Fitting a nanobody to a DNA repair methyltransferase

How do you grip a surface where greasy side chains sit among amides, charges and stretches of loop backbone? A binder has to cover the hydrocarbon without stranding polar groups that were content in water. That is the problem at this site on methylated-DNA--[protein]-cysteine S-methyltransferase.

The target sequence: MKLEGTDFQIKVWNELNKIPSGETKTYKEIAKILGNPKAARAVANACGKNPYPITIPCHRVIRSDGGLGGYSGEGGVEKKRQLLESEKNN

The starting nanobody: QVKLQQSGGGLVQPGGSLRLSCAASESISSTSVMGWYRQAPGNQRELVATINSGGDIRYADSVKGRFTISRDNAKNTVYLQMNNLEPGDTAVYYCNLLDFPNEYSALLYWGQGTQVTVSS

Predicted starting complex, target first:
Amino acid sequence: MKLEGTDFQIKVWNELNKIPSGETKTYKEIAKILGNPKAARAVANACGKNPYPITIPCHRVIRSDGGLGGYSGEGGVEKKRQLLESEKNN
Amino acid sequence: QVKLQQSGGGLVQPGGSLRLSCAASESISSTSVMGWYRQAPGNQRELVATINSGGDIRYADSVKGRFTISRDNAKNTVYLQMNNLEPGDTAVYYCNLLDFPNEYSALLYWGQGTQVTVSS
């Protein structure tokens, strides 16, 4: 079954899937990779529409200022912080 | 189309162990994620564990230390070893495959489901 999403959302989720455990990218970095360096807010919105948190690692995308941004998965931003910390401990 | 064939499951006493298997019918891409979800009656389907083709693994907090996910890329198969089972682990377990065959497609497949019942 094809996941429901716009072409842009699918491209974002594909890029999230490439981020290894223990690493992060910024919303701006993802936007640049997708050929639209000014689309960081649109990238963040696409991350928020991620239908399968953790499986598609949207928790691995953060703000360029180091802030976590949002997390649409269960537990909110606090869960995102926990996931990132656990992934750094290899 | 990829099909996921599950095997394993059944009835077990508390403290017991079971191993679930899920085989994909076709070779899957290097960017794929396989995993296990479960659904108890009256509940939403919840994540149990995921593993990507490079061996990057995540577990739900409720199963950490008791369940082990593994993947045999040559057989396109994912396994879930479930140890020290508790009545709260009773559910239908579904394997899934999330495949990104190219940058424009995201394909999600579900297995048929396998009942696991933990009862004294």

All structures and outcomes here come from computation, not experiment. Residues are numbered sequentially along each chain, not by an antibody scheme.

The nanobody starts with its CDR3 loop lying across the target's N-terminus and neighbouring helix, while CDR2 reaches the target's Ser21, Arg60 and Glu87. Every substitution is in the binder, and each candidate is built from, and compared with, the best design so far.

1. Put simply, p.Val33Leu, p.Leu98Ser and p.Tyr104Phe together are predicted to loosen the binder's hold. Originally, Val33 rests on the target's Thr55, Leu98 on its Leu3, Thr55 and Ile56, and Tyr104 on its Lys11. The variant has no reliable pose, but a small, polar serine plausibly leaves that greasy patch poorly covered.

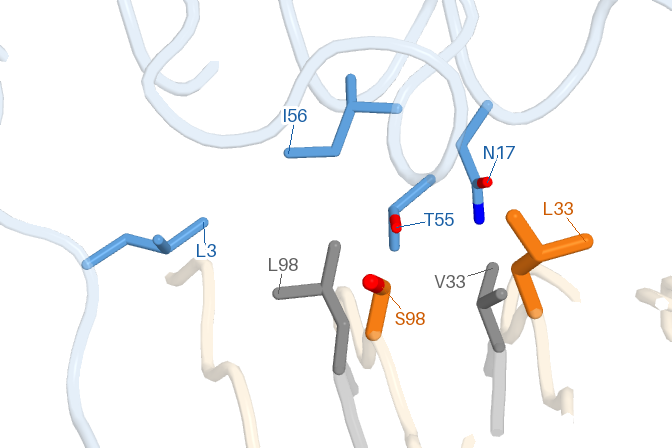
Binder substitutions p.Leu98Ser and p.Val33Leu near target Leu3, Thr55 and Ile56, with old side chains gray, new ones orange and target residues blue. Here and below, any dashes link polar atoms that lie close in one sampled model; only those that persist from model to model count as bonds in the text.

2. Here p.Asp56Val, p.Arg58Asn and p.Ala106Phe lower predicted binding. The CDR2 changes remove the charges behind two salt bridges, Asp56 to target Arg60 and Arg58 to target Glu87. Phenylalanine may also crowd the target's Leu3 and Ile10. With no dependable pose, these explanations cannot be separated.

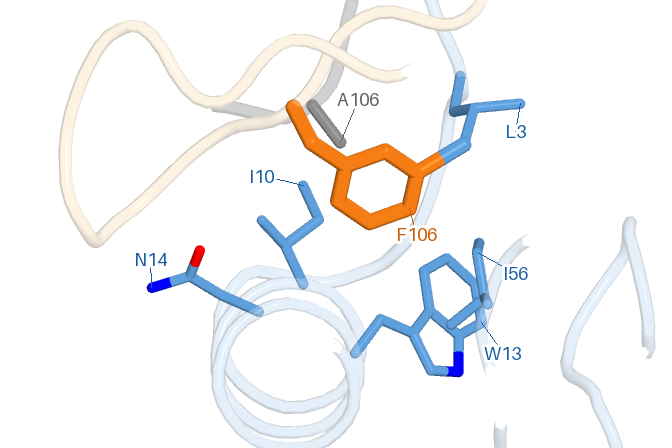
Substitution p.Ala106Phe near target Leu3, Ile10 and Trp13.

3. With p.Phe100Tyr and p.Ala106Gly, modelled affinity sinks below the best design so far. In CDR3, Phe100 lies against the target's Trp13, Asn14, Asn17 and Ile56, and Ala106 pairs backbones with its Leu3. An added hydroxyl or a floppier loop could be responsible, though the new arrangement is unresolved.

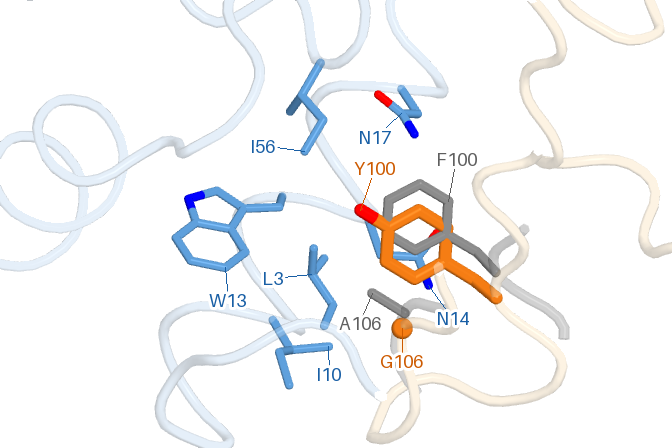
Substitutions p.Phe100Tyr and p.Ala106Gly near target Leu3, Trp13 and Asn14.

4. In silico, the variant carrying p.Leu98Ser, p.Glu103Gln and p.Tyr104Gly declines in affinity. Glu103 only grazes the target, but the other two changes strip away side chains that cover its Leu3, Ile56 and Lys11. Lost packing is a reasonable guess, without a firm pose to confirm it.

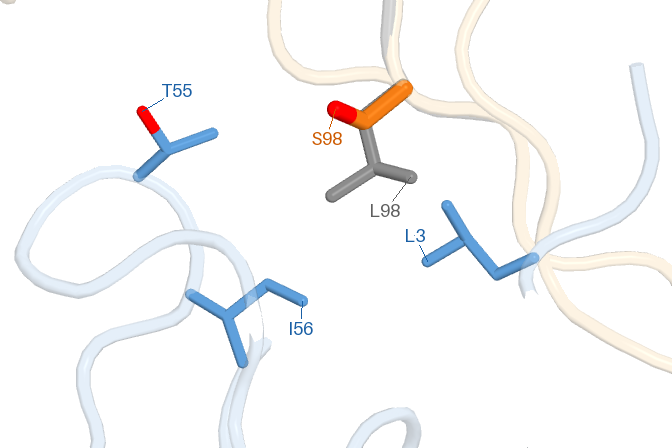
Substitution p.Leu98Ser laid onto the earlier pose, beside target Leu3, Thr55 and Ile56.

5. For p.Phe100Thr, p.Tyr104Arg and p.Ser105Thr, expected binding is lower. Ser105 contributes little contact, but two aromatic rings leave the target's helix, and a positive arginine takes the position facing its Lys11. Either change could hurt; the model cannot place this variant with confidence.

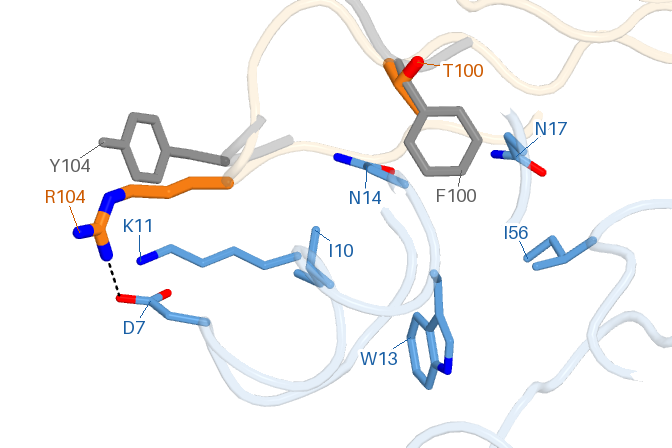
Substitutions p.Phe100Thr and p.Tyr104Arg near target Lys11, Trp13 and Asn14.

6. The effect of p.Asp56Gly and p.Ala106Gly is reduced predicted engagement, with no clear docking. Glycine cannot reproduce Asp56's salt bridge to target Arg60, or the methyl group that Ala106 sets against target Leu3 and Ile10. It also makes loops more flexible, which may raise the cost of ordering them.

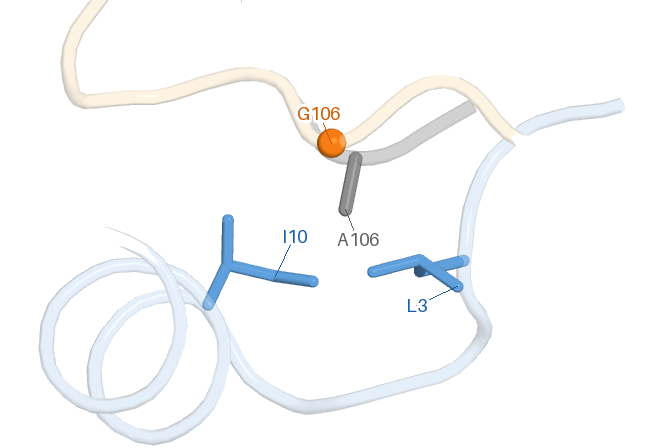
Substitution p.Ala106Gly beside target Leu3 and Ile10.

7. Put simply, p.Glu103Tyr and p.Ser105Pro leave the predicted grip about as it was. Both original residues merely brush the target. Tyr103 finds no lasting partner, while Pro105 meets the target's Lys2. As the pose shifts, binder Thr31 gains contacts and binder Tyr37 loses its hydrogen bond to target Thr55, so gains and losses may cancel. The starting design stays.

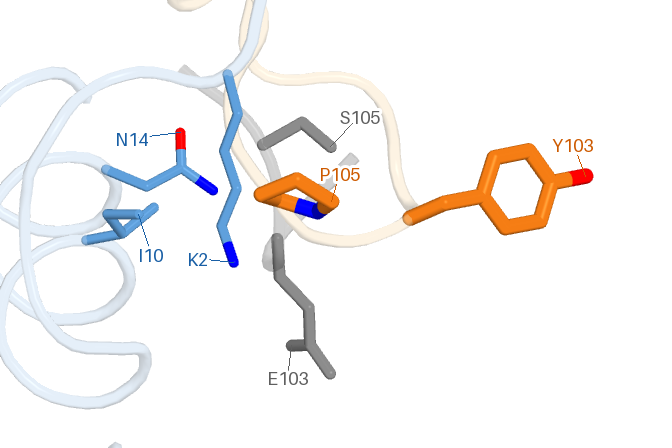
Substitutions p.Ser105Pro and p.Glu103Tyr near target Lys2, Ile10 and Asn14.

8. Here p.Asp56Glu, p.Phe100Asp and p.Leu108Phe weaken computed binding, and no convincing pose emerges. Position 56 keeps its charge but grows longer, and position 108 brings more bulk to the target's Leu3 and Tyr52. The harshest change is probably Asp100, which puts a carboxylate where a ring covered the target's Trp13.

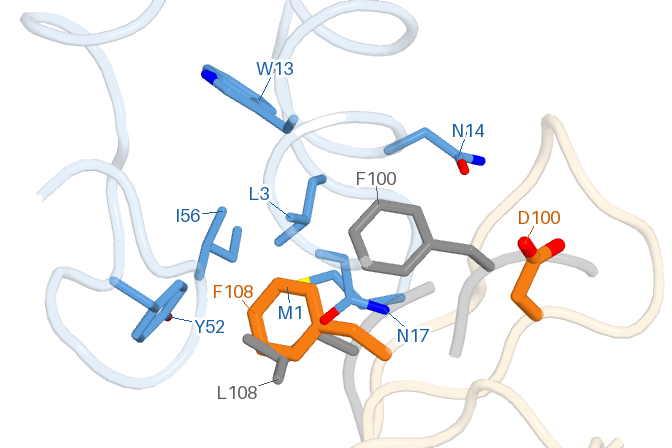
Substitutions p.Leu108Phe and p.Phe100Asp laid onto the earlier pose, near target Leu3, Trp13 and Tyr52.

9. The p.Arg58Ile variant's predicted affinity falls below the best design so far. This CDR2 arginine leans on the target's Ile54, hydrogen-bonds to its Ser86 and pairs with its Glu87. The variant's pose is uncertain, but isoleucine can offer only packing, which suggests that arginine's reach and polar tip matter.

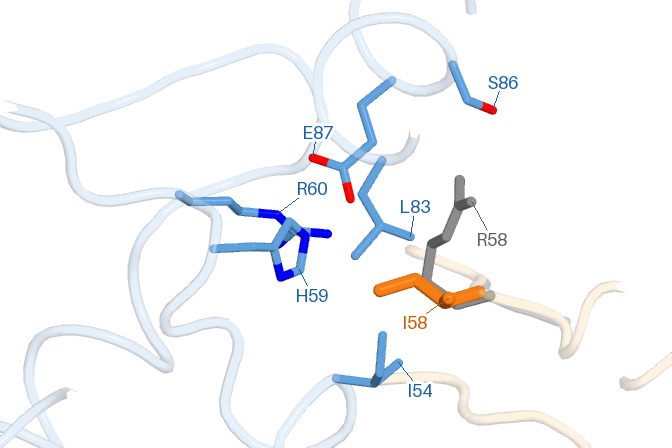
Substitution p.Arg58Ile near target Ile54, Ser86 and Glu87.

10. In silico, p.Thr31Tyr with p.Glu103Leu improves affinity. In CDR1, Thr31's backbone hydrogen bond to target Asn17 gives way to Tyr31 packing on target Asn17 and Lys18. Leu103 settles against target Asn14, which glutamate hardly reached. Better coverage of the helix may explain the gain, although the pose also shifts and target Thr55 changes partners. Both substitutions carry forward.

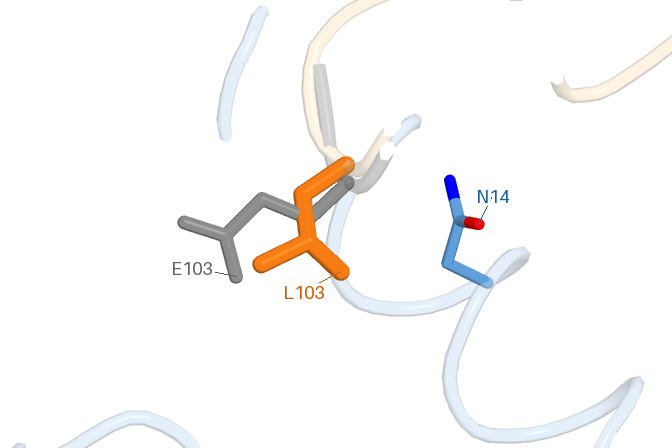
Substitution p.Glu103Leu beside target Asn14.

11. For p.Leu107Phe, modelled binding is lower. Leu107, in CDR3, lies along the target's Lys2, between two binder residues that pair with the target's backbone. A rigid ring might disturb that arrangement in this design, but there is no trustworthy pose to show it.

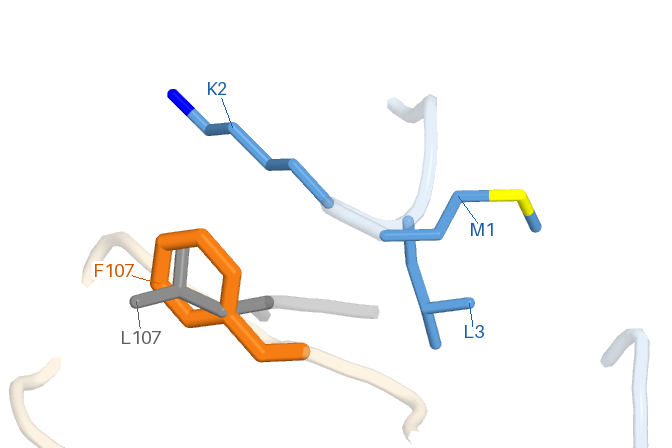
Substitution p.Leu107Phe near target Met1, Lys2 and Leu3.

12. The effect of p.Tyr31Asn, p.Asp56Asn and p.Leu107Phe is a large rise in predicted engagement. In a shifted pose, Asn31 hydrogen-bonds to the target's Asn14 and Asn17, where tyrosine offered only packing. Amides suit one another because each can both donate and accept. Asn56 gives up the salt bridge to target Arg60 but escapes the like charge of target Glu87, nestling against the target's Pro20 and Ser21 and bonding to the latter's backbone.

Phe107 still lies on target Lys2. Since it hurts when tried alone, its effect may depend on context, or its partners may outweigh it. All three carry forward.

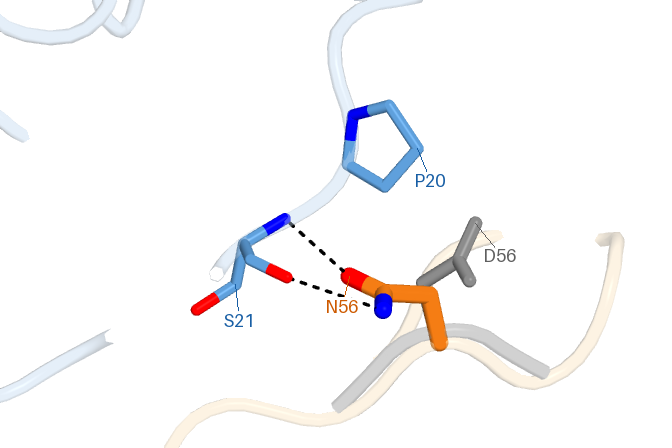
Substitution p.Asp56Asn beside target Pro20 and Ser21, with the old binder laid onto the new pose.

13. Put simply, p.Asn56Ser and p.Asn102Tyr are predicted to make the binder stick much less tightly. Ser56 keeps the hydrogen bond to target Ser21 but loses the packing there and on target Pro20. Tyr102 scarcely meets target Asn14, and the backbone hydrogen bond from this position disappears. Either loss could matter.

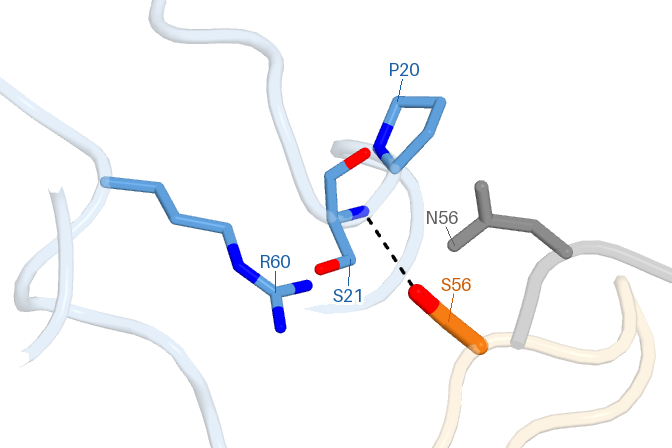
Substitution p.Asn56Ser near target Pro20, Ser21 and Arg60.

14. Here p.Tyr109Gln raises computed binding. Tyrosine at this CDR3 position only skims the target's Met1, whereas glutamine hydrogen-bonds to its backbone, and neighbouring binder Leu108 gains packing on the same methionine. A flexible amide seems to suit this chain end better than a ring. The substitution is kept.

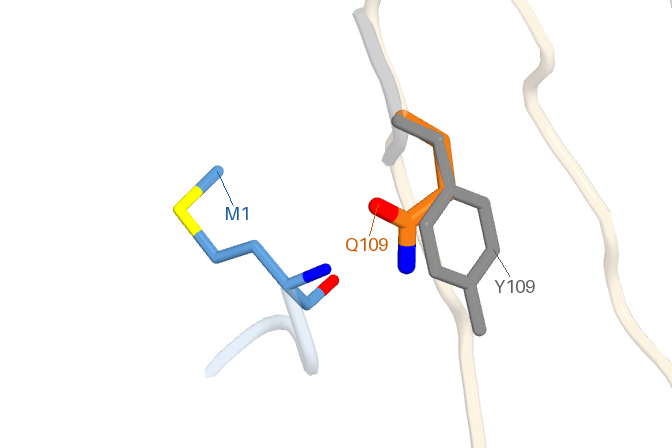
Substitution p.Tyr109Gln beside target Met1.

15. The p.Phe100Ala variant's predicted affinity sinks far below the best design so far, and its pose is undetermined. A methyl group cannot replace the ring spanning the target's Trp13, Asn14 and Asn17. This single change points to Phe100 as an anchor, consistent with the earlier combinations that replace it.

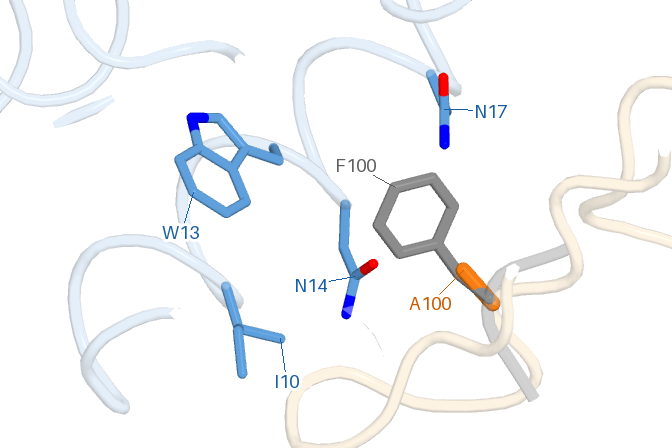
Substitution p.Phe100Ala near target Trp13, Asn14 and Asn17.

16. In silico, p.Leu98Met with p.Leu108Arg sharply reduces affinity. The binder shifts, and Met98 trades the target's Asn17, Thr55 and Ile56 for its Glu4, Trp13, Pro51 and Tyr52. Arg108 forms a salt bridge with target Glu4 but loses the backbone pairing with target Met1, while binder Asn31 loses hydrogen bonds to the helix. The new contacts apparently cannot repay those losses.

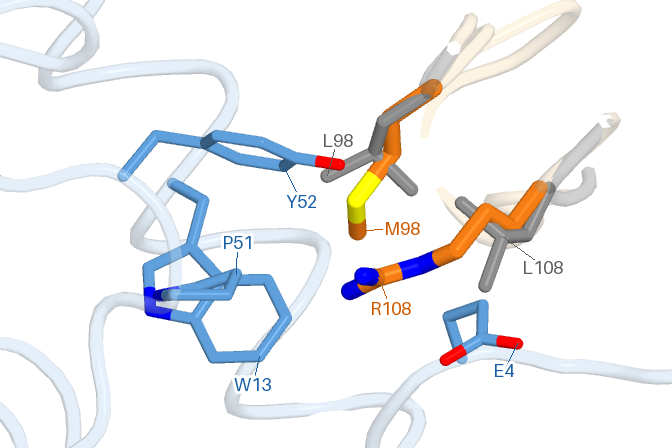
Substitutions p.Leu98Met and p.Leu108Arg near target Glu4, Trp13 and Tyr52, with the old binder laid onto the new pose.

17. For p.Arg58Gln and p.Leu98Ile, expected binding is much lower. Gln58 removes a repulsion with target Arg60, but reduces the salt bridge with target Glu87 to a hydrogen bond. Ile98, branched closer to its backbone, keeps target Ile56 and gains Tyr52 while losing Asn17 and Thr55. Binder contacts with target Ser86 and Asn90 also vanish, so the damage may be spread widely.

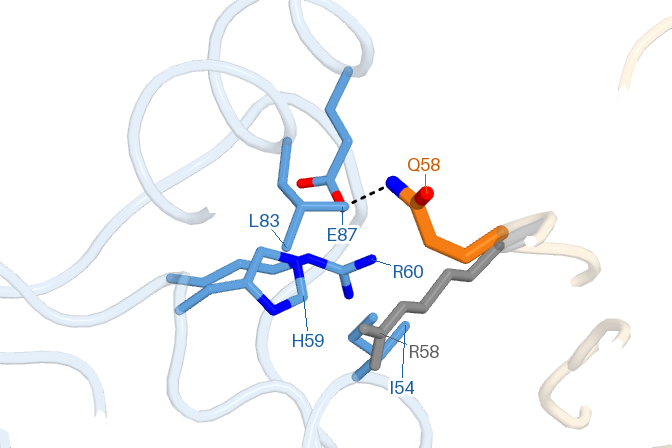
Substitution p.Arg58Gln near target Ile54, Arg60 and Glu87, with the old binder laid onto the new pose.

18. The effect of p.Ile57Leu and p.Leu108Arg is a steep drop in predicted engagement, with no settled pose. Ile57, in CDR2, makes only glancing contact with target Ser21. Suspicion falls more on Arg108, which again brings charge to where leucine covers the target's Met1 and Tyr52, although it is not tested alone.

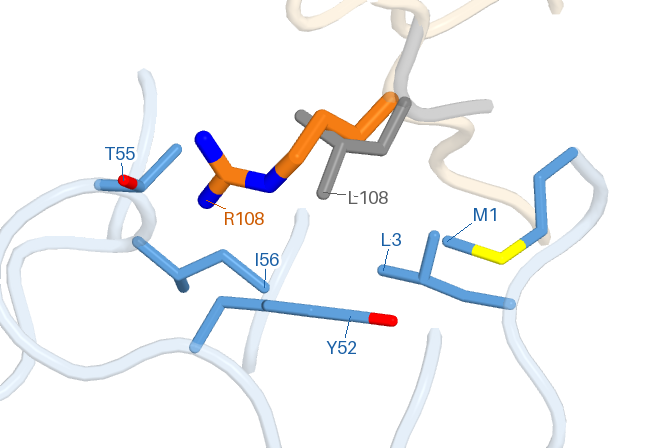
Substitution p.Leu108Arg laid onto the earlier pose, near target Met1, Leu3 and Tyr52.

19. Put simply, p.Asn96Asp, p.Ser105Arg and p.Phe107Tyr are predicted to loosen the hold greatly. Asn96 and Ser105 sit at the fringe of the interface, while Phe107 rests on target Lys2. Arginine near that lysine could be repelled, but without a credible pose the contacts cannot explain the result.

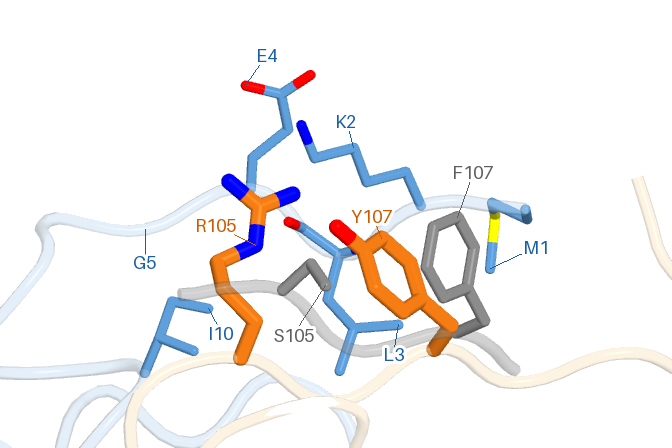
Substitutions p.Phe107Tyr and p.Ser105Arg laid onto the earlier pose, near target Lys2, Leu3 and Ile10.

The best design overall is candidate 14, which carries p.Thr31Asn, p.Asp56Asn, p.Glu103Leu, p.Leu107Phe and p.Tyr109Gln. Its interface is confidently modelled, and it is predicted to bind far better than the start.

Its sequence: QVKLQQSGGGLVQPGGSLRLSCAASESISSNSVMGWYRQAPGNQRELVATINSGGNIRYADSVKGRFTISRDNAKNTVYLQMNNLEPGDTAVYYCNLLDFPNLYSAFLQWGQGTQVTVSS

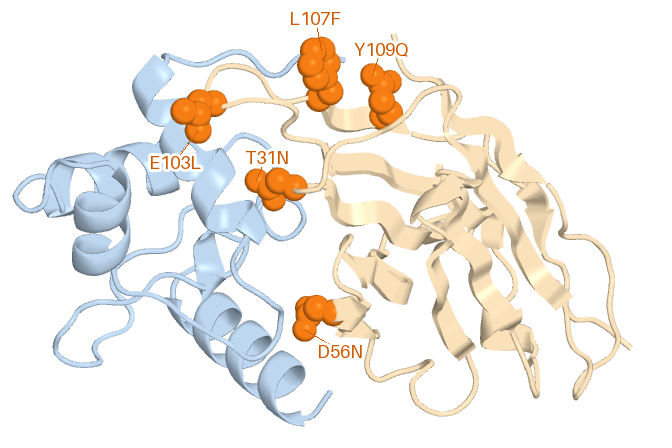
The final complex, with the target pale blue, the binder pale orange and side chains that differ from the start as orange spheres.

So what does this target want? The predictions favor a hydrophobic centre: binder Phe100 over target Trp13, Leu98 against target Thr55 and Ile56, and Leu108 on target Met1 and Tyr52. They also favor keeping the backbones of binder Ala106 and Leu108 paired with the target's N-terminus.

Around that centre, they favor neutral amides at binder positions 31, 56 and 109, facing the target's Asn14 and Asn17, its Ser21 backbone and its Met1 backbone, respectively. Only Gln109 is tested alone. Binder position 58 does best with arginine's long, positive side chain reaching target Glu87.

The clearest things to avoid are shrinking binder Phe100 and swapping Arg58 for a short hydrocarbon. Combined substitutions also caution against replacing Leu98, putting glycine in CDR3, or adding charge at positions 100 and 108, even when it earns a new salt bridge.